The target was a DUF2218 domain-containing protein from Micrococcaceae: MYTASAIVPTETAKRYSKQLAAHLGRRAEIRLEPDGERIVLSSGSCLLLSRADALELRAESDTEEGLERTKHVTGSHLERFGQRYGLVVQWAQP

The starting binder was an antibody Fv: VH: EVQLQQSGAELVKPGASVKLSCTSSGFTDPSYSVQWVKQRPEEGLEWIGRIIVYFGSTKYDPKFQGKATITVDTSSNTAYLQLNSLTSEDTALYYCTRGQFGFVPAFEYWGQGTLVTVSA VL: DIQMTQSPASLSASVGETVTITCRASGNIENYLSWFQQKQGKSPQLLVYSASRLEDGVPSRFSGSGSGTQYSLKINSLQPEDFGTYYCQHANDDYATFGGGTKLEIK

The two are predicted to dock like this:
């Protein structure tokens, strides 16, 4: 299992989380988990965790290539939604 | 709104190469792949390969390895299929199709097809 | 690699009948299965994706089902416009494979 996380500073984390889940949920499965929503892709999954001052993304995949694909799909869509505010998703691996 | 416009029919000689194009409009998703599909006259559909645009990553059905090369020009939203060393077996209709990469696959947008005729 | 076996290769049915087309995968494809309709001289059109999800604009008389290695497309109450060739397809981010097709002729 390969993992990566990003902490995206924002005061509207819940709004971005809902927007991302709604948009990607047209084709992807969305699972509700106790701490947030998980976007399930063919390449892997990404858990969205809303904090008061940030949106946390936790991506995972069984393969390194799948992790990079999962990071790109979720991160690039979030960056597009936050483009007006210069929102950037920076990934870190444990 | 989403439209895939393919280049016009090609008449080519055996041994030559041809480069087909597929230009998309109305598609704004930041992550996607482009697929190419072959259909010989009166026959079924064959998947040739795809490119994941962001990574530039290609995959081909083994039957088309060495025969086909898929590229993309992101500035013009155009994908290309190059077919090499053409023979009569390559006479077919070639479709491009587009779907979001990383989702449960759905080939939801198709071009109109480009006919390639290989004739001596 | 996954291979798709589609059956029957052809069938003929009357308007109003119900038909079922099947597709068997050589391994578990986890519902990564689509169905396409191709009318003579036209591009293929997506009918069903994710084994059972109906694409927008497709009549509800079409339905997909199955899991694992066995999948089916059912067409209830056939209409004259349903004439054509049907293909199943397995695809993931890396590869795709079409079934051999089923030519449906309306009597």
């Amino acid at each position: 299992m390969y993992t990566a996380s990003a902490i995206v500073p924002t005061e509207t984390a819940k709004r971005y989380s809902k927007q991302l889940a709604a948009h990607l949920g047209r084709r992807a499965e969305i699972r509700l988990e106790p701490d947030g929503e998980r976007i399930v892709l063919s390449s892997g999954s990404c858990l969205l965790l809303s904090r008061a001052d940030a949106l946390e993304l936790r991506a995972e995949s069984d393969t390194e290539e799948g992790l990079e694909r999962t990071k790109h799909v979720t991160g690039s869509h979030l960056e597009r939604f936050g483009q007006r505010y210069g929102l950037v998703v920076q990934w870190a691996q444990p | 709104e989403v439209q895939l416009q393919q280049s016009g029919a090609e008449l080519v000689k055996p041994g030559a190469s041809v480069k087909l194009s597929c230009t998309s409009s109305g598609f704004t998703d930041p992550s996607y792949s482009v697929q190419w599909v072959k259909q010989r006259p009166e026959e079924g559909l064959e998947w040739i390969g795809r490119i994941i645009v962001y990574f530039g990553s290609t995959k081909y059905d083994p039957k088309f390895q060495g025969k086909a090369t898929i590229t993309v020009d992101t500035s013009s939203n155009t994908a290309y299929l190059q077919l090499n060393s053409l023979t009569s077996e390559d006479t077919a209709l070639y479709y491009c199709t587009r779907g979001q990469f990383g989702f449960v696959p759905a080939f939801e947008y198709w071009g109109q097809g480009t006919l390639v005729t290989v004739s001596a | 690699d996954i291979q798709m076996t589609q059956s029957p290769a052809s069938l003929s049915a009357s308007v109003g009948e119900t038909v079922t087309i099947t597709c068997r995968a050589s391994g578990n494809i986890e519902n990564y299965l689509s169905w396409f309709q191709q009318k003579q001289g036209k591009s293929p059109q997506l009918l069903v994706y994710s084994a059972s999800r109906l694409e927008d604009g497709v009549p509800s008389r079409f339905s997909g089902s199955g899991s694992g290695t066995q999948y089916s497309l059912k067409i209830n109450s056939l209409q004259p416009e349903d004439f054509g060739t049907y293909y199943c397809q397995h695809a993931n981010d890396d590869y795709a494979t079409f079934g051999g097709g089923t030519k449906l002729e309306i009597k």

Numbering is sequential along each chain. Binder residues are marked VH or VL, and unmarked residues belong to the target. All structures and binding effects described here were computed, not measured.

The site comprised a helical face from E65 to R80, a second helical stretch around L24 and R27, and a strand and loop bearing L41 and S42. Its hydrophobic side chains lay among arginines and histidines. The starting design served as the first incumbent.

## Candidate 1

VH S31F, VH V104P and VL Y32F came together. VH S31 had grazed H72, V73, S76 and H77, VH V104 had brushed R27, and VL Y32 had rested on S42. With these edits introduced, predicted affinity fell sharply. No reliable pose emerged, so crowding of the helix by the new VH phenylalanine remained only a possibility.

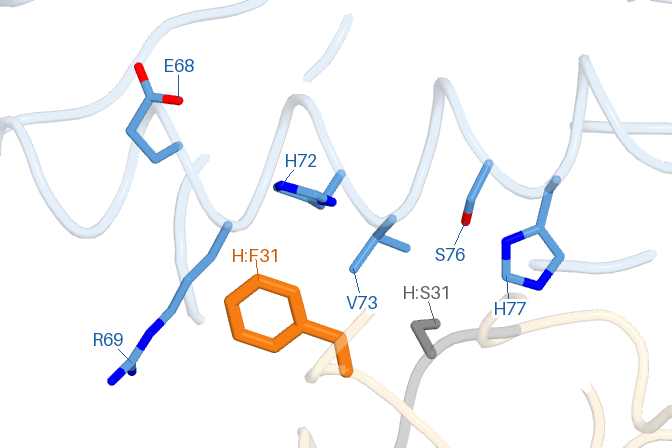
VH S31F is shown near H72, V73, S76 and H77, with the old side chain gray, the new one orange and target residues blue. Each close-up shows one of several predicted models, with close polar atoms joined by dashes; the discussion ignores those that don't recur across predictions.

## Candidate 2

VH D29T and VL D93S replaced aspartates that hydrogen-bonded to H77 and S42, respectively. The modelled outcome was a greatly destabilized complex, with no dependable pose. Removing negative charge may have weakened attraction to this arginine-rich site.

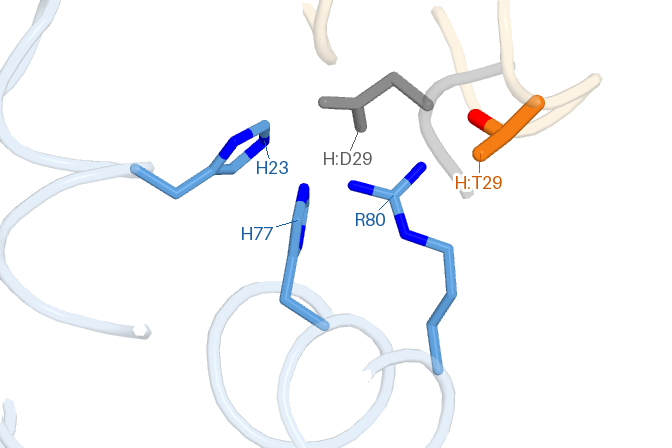
VH D29T is laid onto the incumbent's pose beside H23, H77 and R80.

## Candidate 3

VH F55Y added a hydroxyl to a ring lying against E68, R69 and H72, while VL D93G removed a side chain bonded to S42. Predicted binding suffered badly, and the binder could not be placed with confidence. Burying the hydroxyl or losing the aspartate could have been responsible.

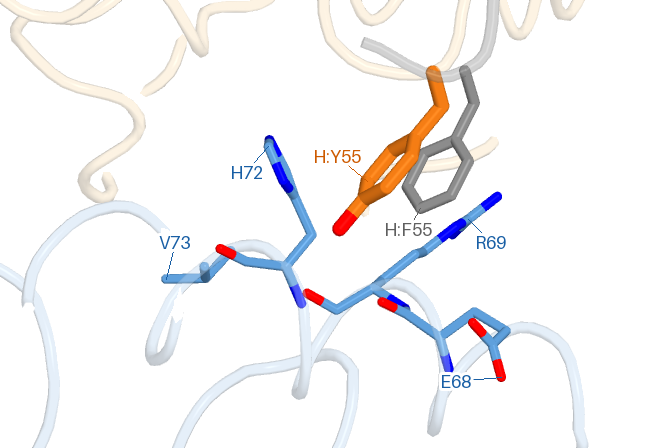
VH F55Y is laid onto the incumbent's pose beside E68, R69 and H72.

## Candidate 4

VL Y49F removed the hydroxyl from a framework tyrosine that both packed against and hydrogen-bonded to R27. VL A91G altered a residue with no lasting target contact. The computed effect on binding was positive, and both edits passed into the new incumbent.

VL F49 still lay against R27, suggesting that the ring mattered more than the hydrogen bond; aromatic faces pair well with arginine. Elsewhere, VH P30 lost its packing with R80, VH F103 lost a backbone bond to S42, and VL D94 was no longer near the like-charged E65. These mixed changes did not clearly explain the gain.

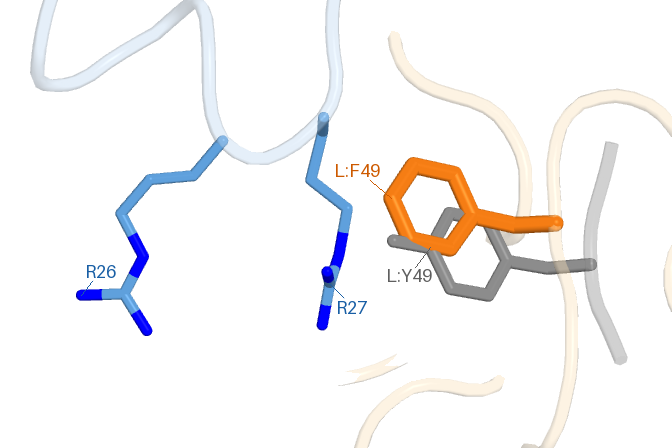
VL Y49F is shown beside R26 and R27.

## Candidate 5

VH Q100E charged a residue hydrogen-bonded to H77, VL F49Y restored the hydroxyl beside R27, and VL N92Y enlarged a residue without steady target contact. Binding was evaluated for the trio, which hurt it severely in the prediction. Without a trustworthy pose, the cause stayed unresolved.

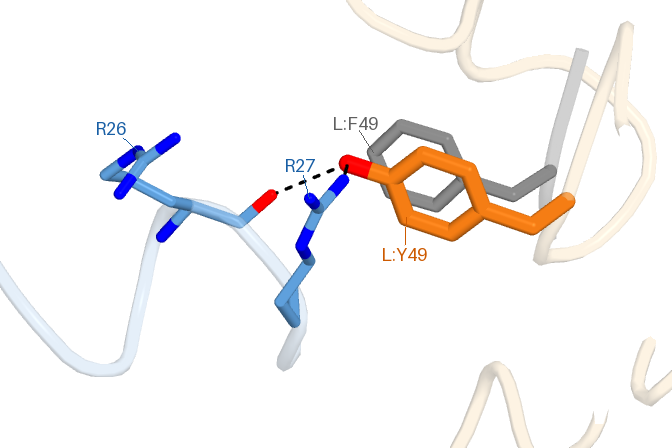
VL F49Y is shown beside R26 and R27.

## Candidate 6

VH G102W, VH F103W and VH E108Y added bulk to CDR-H3. The glycine's backbone had bonded to S42, the phenylalanine had nestled among L24, R27, A28 and V73, and the glutamate had formed a salt bridge with R27. Swapping them out left a far weaker predicted binder, of uncertain pose. The tryptophans may not have fitted, and tyrosine could not supply the lost charge.

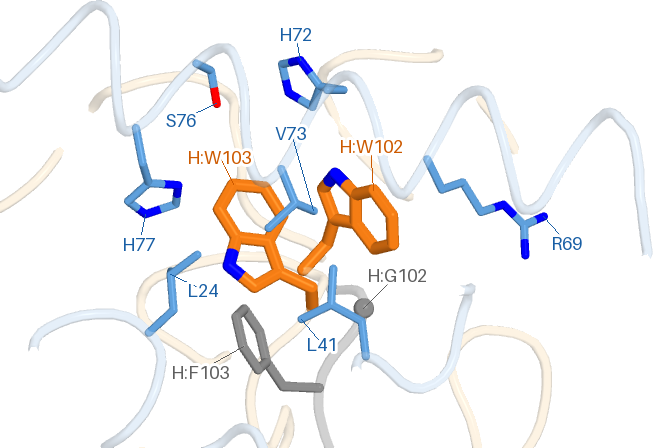
VH G102W and VH F103W are laid onto the incumbent's pose near L24, L41 and V73.

## Candidate 7

VH F103M replaced the ring among L24, R27, A28 and V73. VL R53D reversed the charge of a residue bonded to the backbone of G25 and A28. With both introduced, predicted affinity dropped steeply.

The methionine packed only against L24 and R27, the new aspartate found no steady partner, and VH D29 lost its bond to H77. Methionine probably filled the hydrophobic patch less well, and aspartate, unlike arginine, could not donate hydrogen bonds to backbone carbonyls.

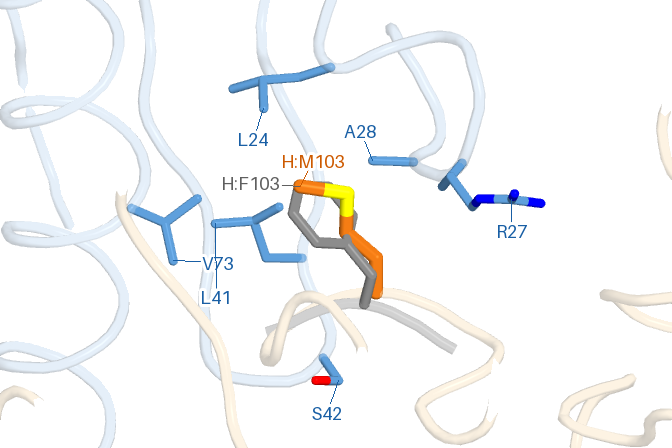
VH F103M is shown among L24, R27, A28 and V73.

## Candidate 8

VL F49Y returned the hydroxyl to the ring on R27, while VL Y95F removed one from a residue lacking steady target contact. The outcome was a less stable modelled complex.

VL Y49 lay against R27 and bonded to the backbone of R26, and VH T28 and VH P30 gained contacts with R80. These additions did not explain the decline: extra hydrogen bonds were no guarantee of a better prediction.

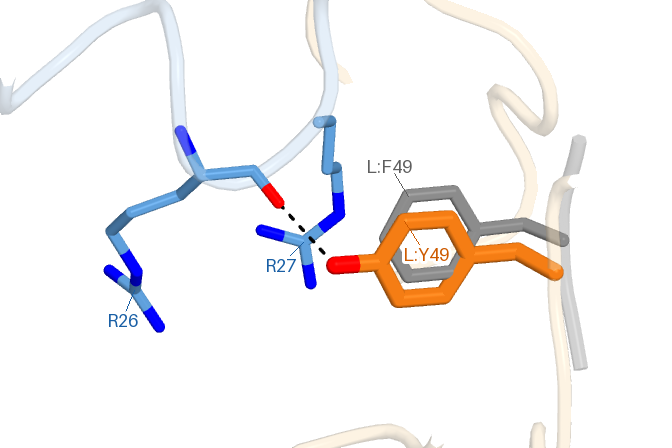
VL F49Y is drawn with R26 and R27.

## Candidate 9

VH S31F enlarged the serine skimming H72, V73, S76 and H77, and VL F49Y again modified the ring on R27. For this pair, computed binding suffered heavily, and no pose was convincing. The loss exceeded that of candidate 8, which shared the VL edit, hinting that VH position 31 had little room.

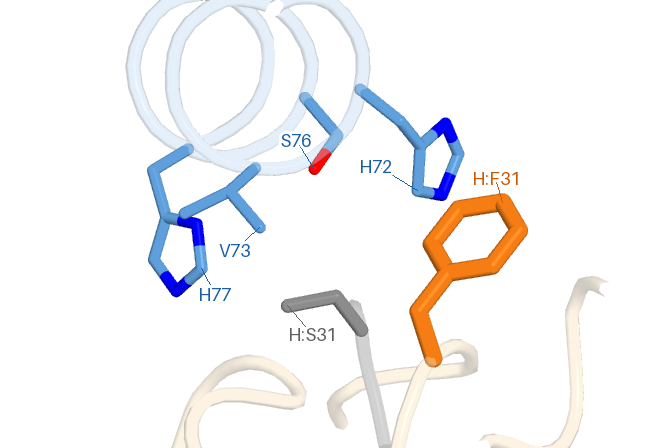
VH S31F is shown facing H72, V73, S76 and H77.

## Candidate 10

VL Y32A trimmed a ring that lightly touched L41 and S42. VL D93G removed a carboxylate that hydrogen-bonded to S42 and paired with R69. The predicted effect on binding was negative.

Neither new residue held a target contact, and VH E108 stopped packing against R27. A new bond from the backbone of VL N92 to S42 apparently did not compensate for the lost interactions.

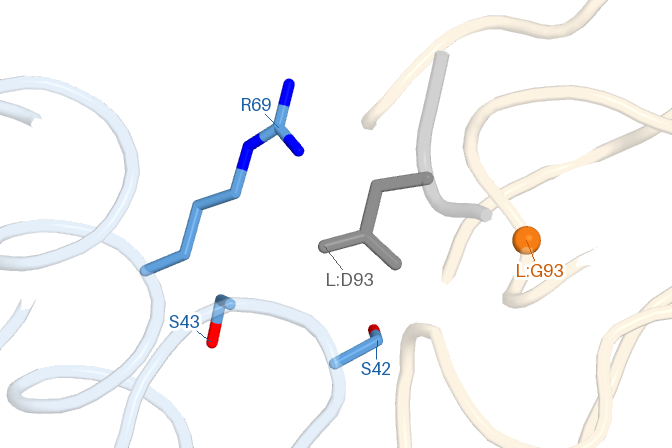
VL D93G is shown near S42, S43 and R69.

## Candidate 11

VH S31I and VL Y32H changed residues in glancing contact, the first with the helix from H72 to H77 and the second with L41 and S42. On evaluation, the pair greatly hurt modelled binding. No secure pose was found, but the result again fitted a shortage of space at VH position 31.

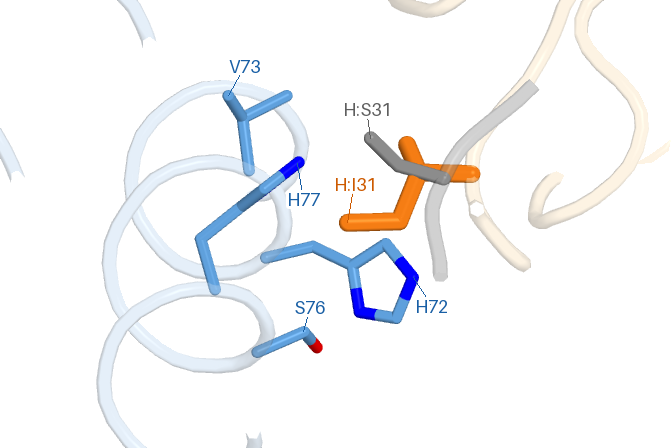
VH S31I is shown facing H72, V73, S76 and H77.

## Candidate 12

VH D29S, VH F101T and VH P105Y were combined. The aspartate had bonded to H23 and H77, the phenylalanine had covered R69, H72 and V73, and the proline had skimmed R27. Swapping in the new residues left a much weaker predicted binder with no reliable pose. Lost charge, lost hydrophobic surface and altered loop shape were all plausible causes.

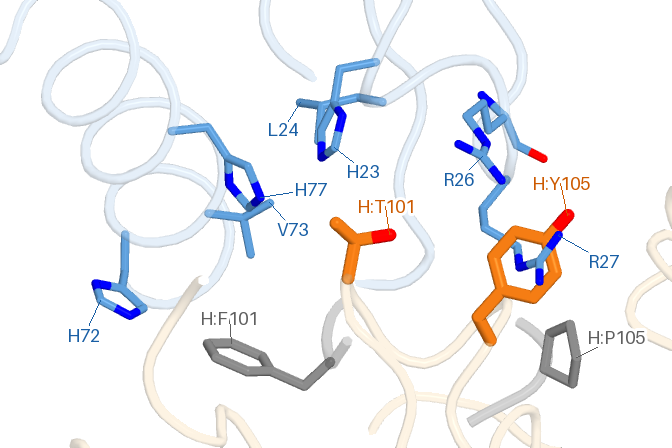
VH F101T and VH P105Y are laid onto the incumbent's pose near R27, H72 and V73.

## Candidate 13

VH D29Q, VH Q100R and VH F101E redistributed charge. The old aspartate had bonded to H23 and H77, the glutamine had bonded to H77, and the ring had lain across R69, H72 and V73. With these edits introduced, computed affinity fell a long way.

VH Q29 merely grazed H23, H77 and R80, and VH R100 sat near the like-charged R26. VH E101 formed a salt bridge with R69 but also pressed against nonpolar V73. Repulsion, charge burial and lost hydrogen bonds probably outweighed the new bridge.

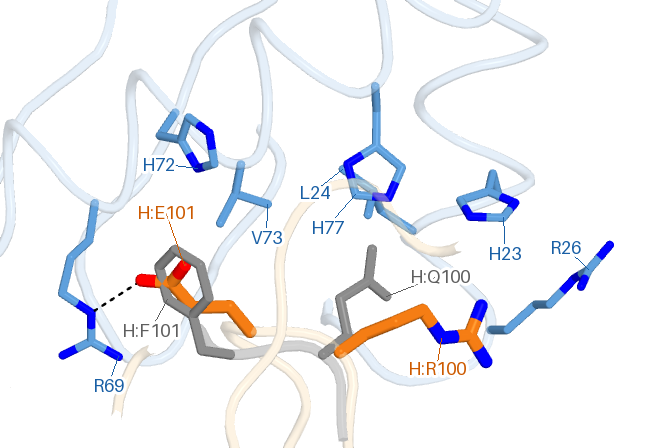
VH F101E and VH Q100R are shown with R26, R69, V73 and H77.

## Candidate 14

VH V34T changed a residue without steady target contact, VH Q100E the glutamine bonded to H77, and VH F101V the ring on R69, H72 and V73. The predicted outcome was a more stable complex, and this candidate became the incumbent.

VH E100 kept the bond to H77 and packed against L24, V73 and H77, while VH V101 retained R69 and V73. VH S31 now packed against V73, and VH F103 against R26. VH D29 traded its H77 bond for a salt bridge with R80, and VL D93 lost its bond to S42. The smaller hydrophobic residue may have let its neighbors settle closer. VH Q100E had also appeared in candidate 5, so it did not ensure a gain by itself.

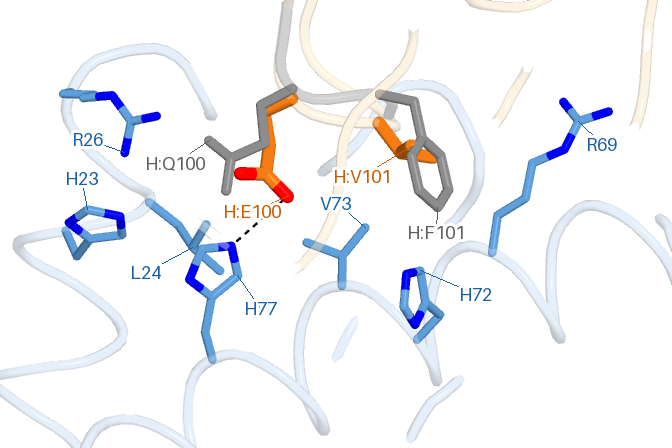
VH F101V and VH Q100E are shown with L24, R69, V73 and H77.

## Candidate 15

VH V101I lengthened the side chain on R69 and V73, and VH A106P placed proline at a loop position with no lasting target contact. Predicted binding improved, and both edits joined the incumbent.

Isoleucine kept the same partners, and VH P106 made no steady contact. The backbone of VH P105 gained a bond to R27, while VH E108 lost its packing and salt bridge there. Fuller hydrophobic packing or a stiffer loop could have helped, but the two were not separated.

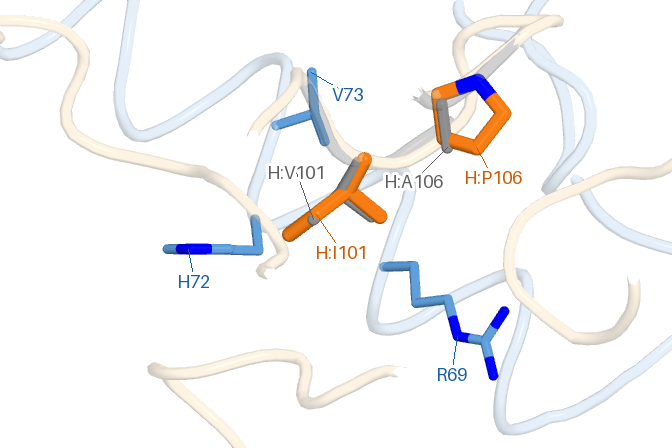
VH V101I and VH A106P are shown with R69, H72 and V73.

## Candidate 16

VH I101K put a positive charge where isoleucine met R69 and V73, and VH P105W replaced the proline whose backbone bonded to R27. The modelled effect on binding was strongly negative.

The binder shifted, leaving the lysine just brushing S76 and H77 and the tryptophan without a steady partner. VH D29 lost its hold on H23, R26 and H77. Repulsion from R69 or a reshaped loop may have driven the move.

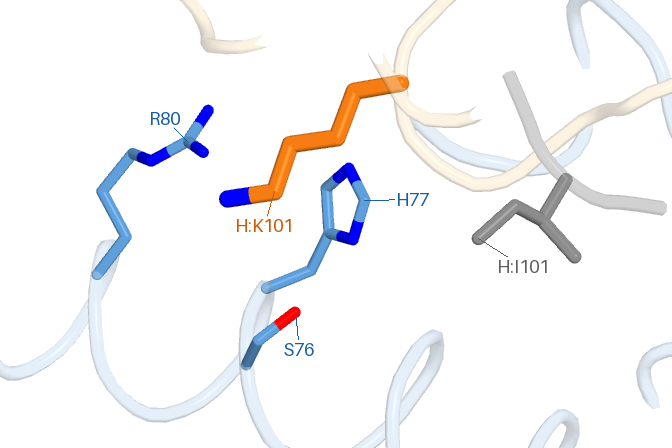
VH I101K is shown near S76, H77 and R80, with the incumbent laid onto the candidate's pose.

## Candidate 17

VH P30L replaced a proline seated on S76, H77 and R80, and VH E108I removed a glutamate now paired with R26. When evaluated, these edits hurt predicted binding severely.

The leucine held no target contact, and the isoleucine scarcely reached R27. VH S31 and VH F103 gained contacts, but VH T28 lost its backbone bond to R80, and VH D29 its links to H23 and R26. The proline had perhaps kept CDR-H1 aligned, although the lost charge could also have mattered.

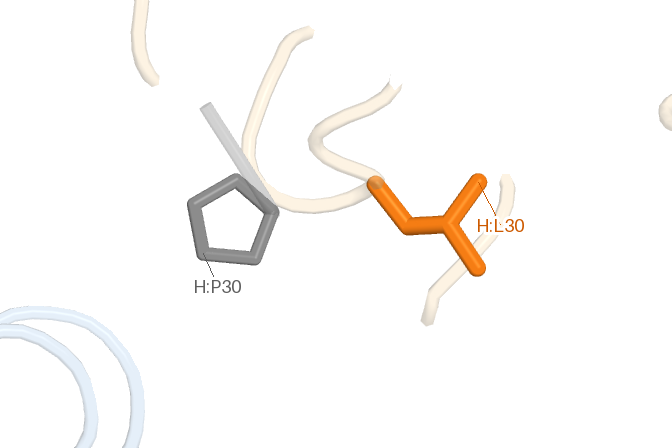
VH P30L is shown with the incumbent laid onto the candidate's pose.

## Candidate 18

VH Y54W, VH F55L and VL F49T changed aromatic residues resting, respectively, on H72, on E68, R69 and H72, and on R27. Swapping them in left a far weaker binder in the prediction.

The tryptophan packed against R69 and H72, but the leucine only grazed E65 and the threonine lost R27. VH D29 gave up its contacts, although VH S31 and VH E108 gained some. The smaller side chains probably could not replace flat rings against the arginines.

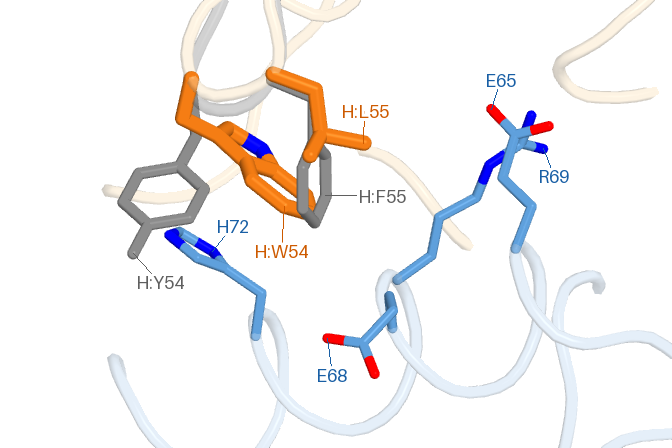
VH F55L and VH Y54W are shown with E65, E68, R69 and H72.

## The resulting design

Candidate 15 was the best overall and was predicted to bind far better than the start. It carried VH V34T, VH Q100E, VH F101I, VH A106P, VL Y49F and VL A91G: VH: EVQLQQSGAELVKPGASVKLSCTSSGFTDPSYSTQWVKQRPEEGLEWIGRIIVYFGSTKYDPKFQGKATITVDTSSNTAYLQLNSLTSEDTALYYCTRGEIGFVPPFEYWGQGTLVTVSA VL: DIQMTQSPASLSASVGETVTITCRASGNIENYLSWFQQKQGKSPQLLVFSASRLEDGVPSRFSGSGSGTQYSLKINSLQPEDFGTYYCQHGNDDYATFGGGTKLEIK

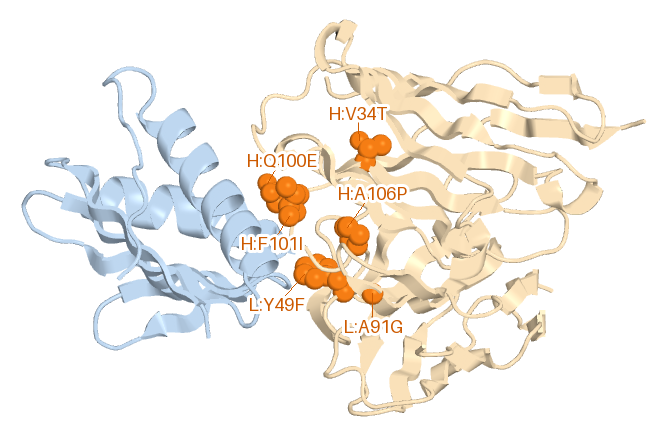
The whole complex is shown with the target pale blue, the binder pale orange and the side chains that differ from the start as orange spheres.

Because every candidate combined edits, preferences at single positions remained inferences. In CDR-H3, the predictions favored a branched hydrophobic residue at VH 101 against R69 and V73, glycine at VH 102 bonding through its backbone to S42, and phenylalanine at VH 103 among L24, R27, A28 and L41. Prolines at VH 105 and VH 106 accompanied a backbone bond to R27. Around this center, they favored proline at VH 30 and a small serine at VH 31 along the helix, with phenylalanines at VH 55 and VL 49 against R69 and R27.

They also favored acidic side chains facing the target's histidines and arginines: VH D29 at H23 and R26, VH E100 at H77, VH E108 at R26, and the unedited VL E55 and VL D94 at R27 and R69. They disfavored extra bulk at VH 31, VH 102 or VH 105, polar or charged residues at VH 101, positive charge at VH 100, and replacing interface rings with smaller side chains. Removing the acids at VH 29, VH 108 or VL 93, or the hydrogen-bond donor VL R53, likewise went with weaker predicted binding.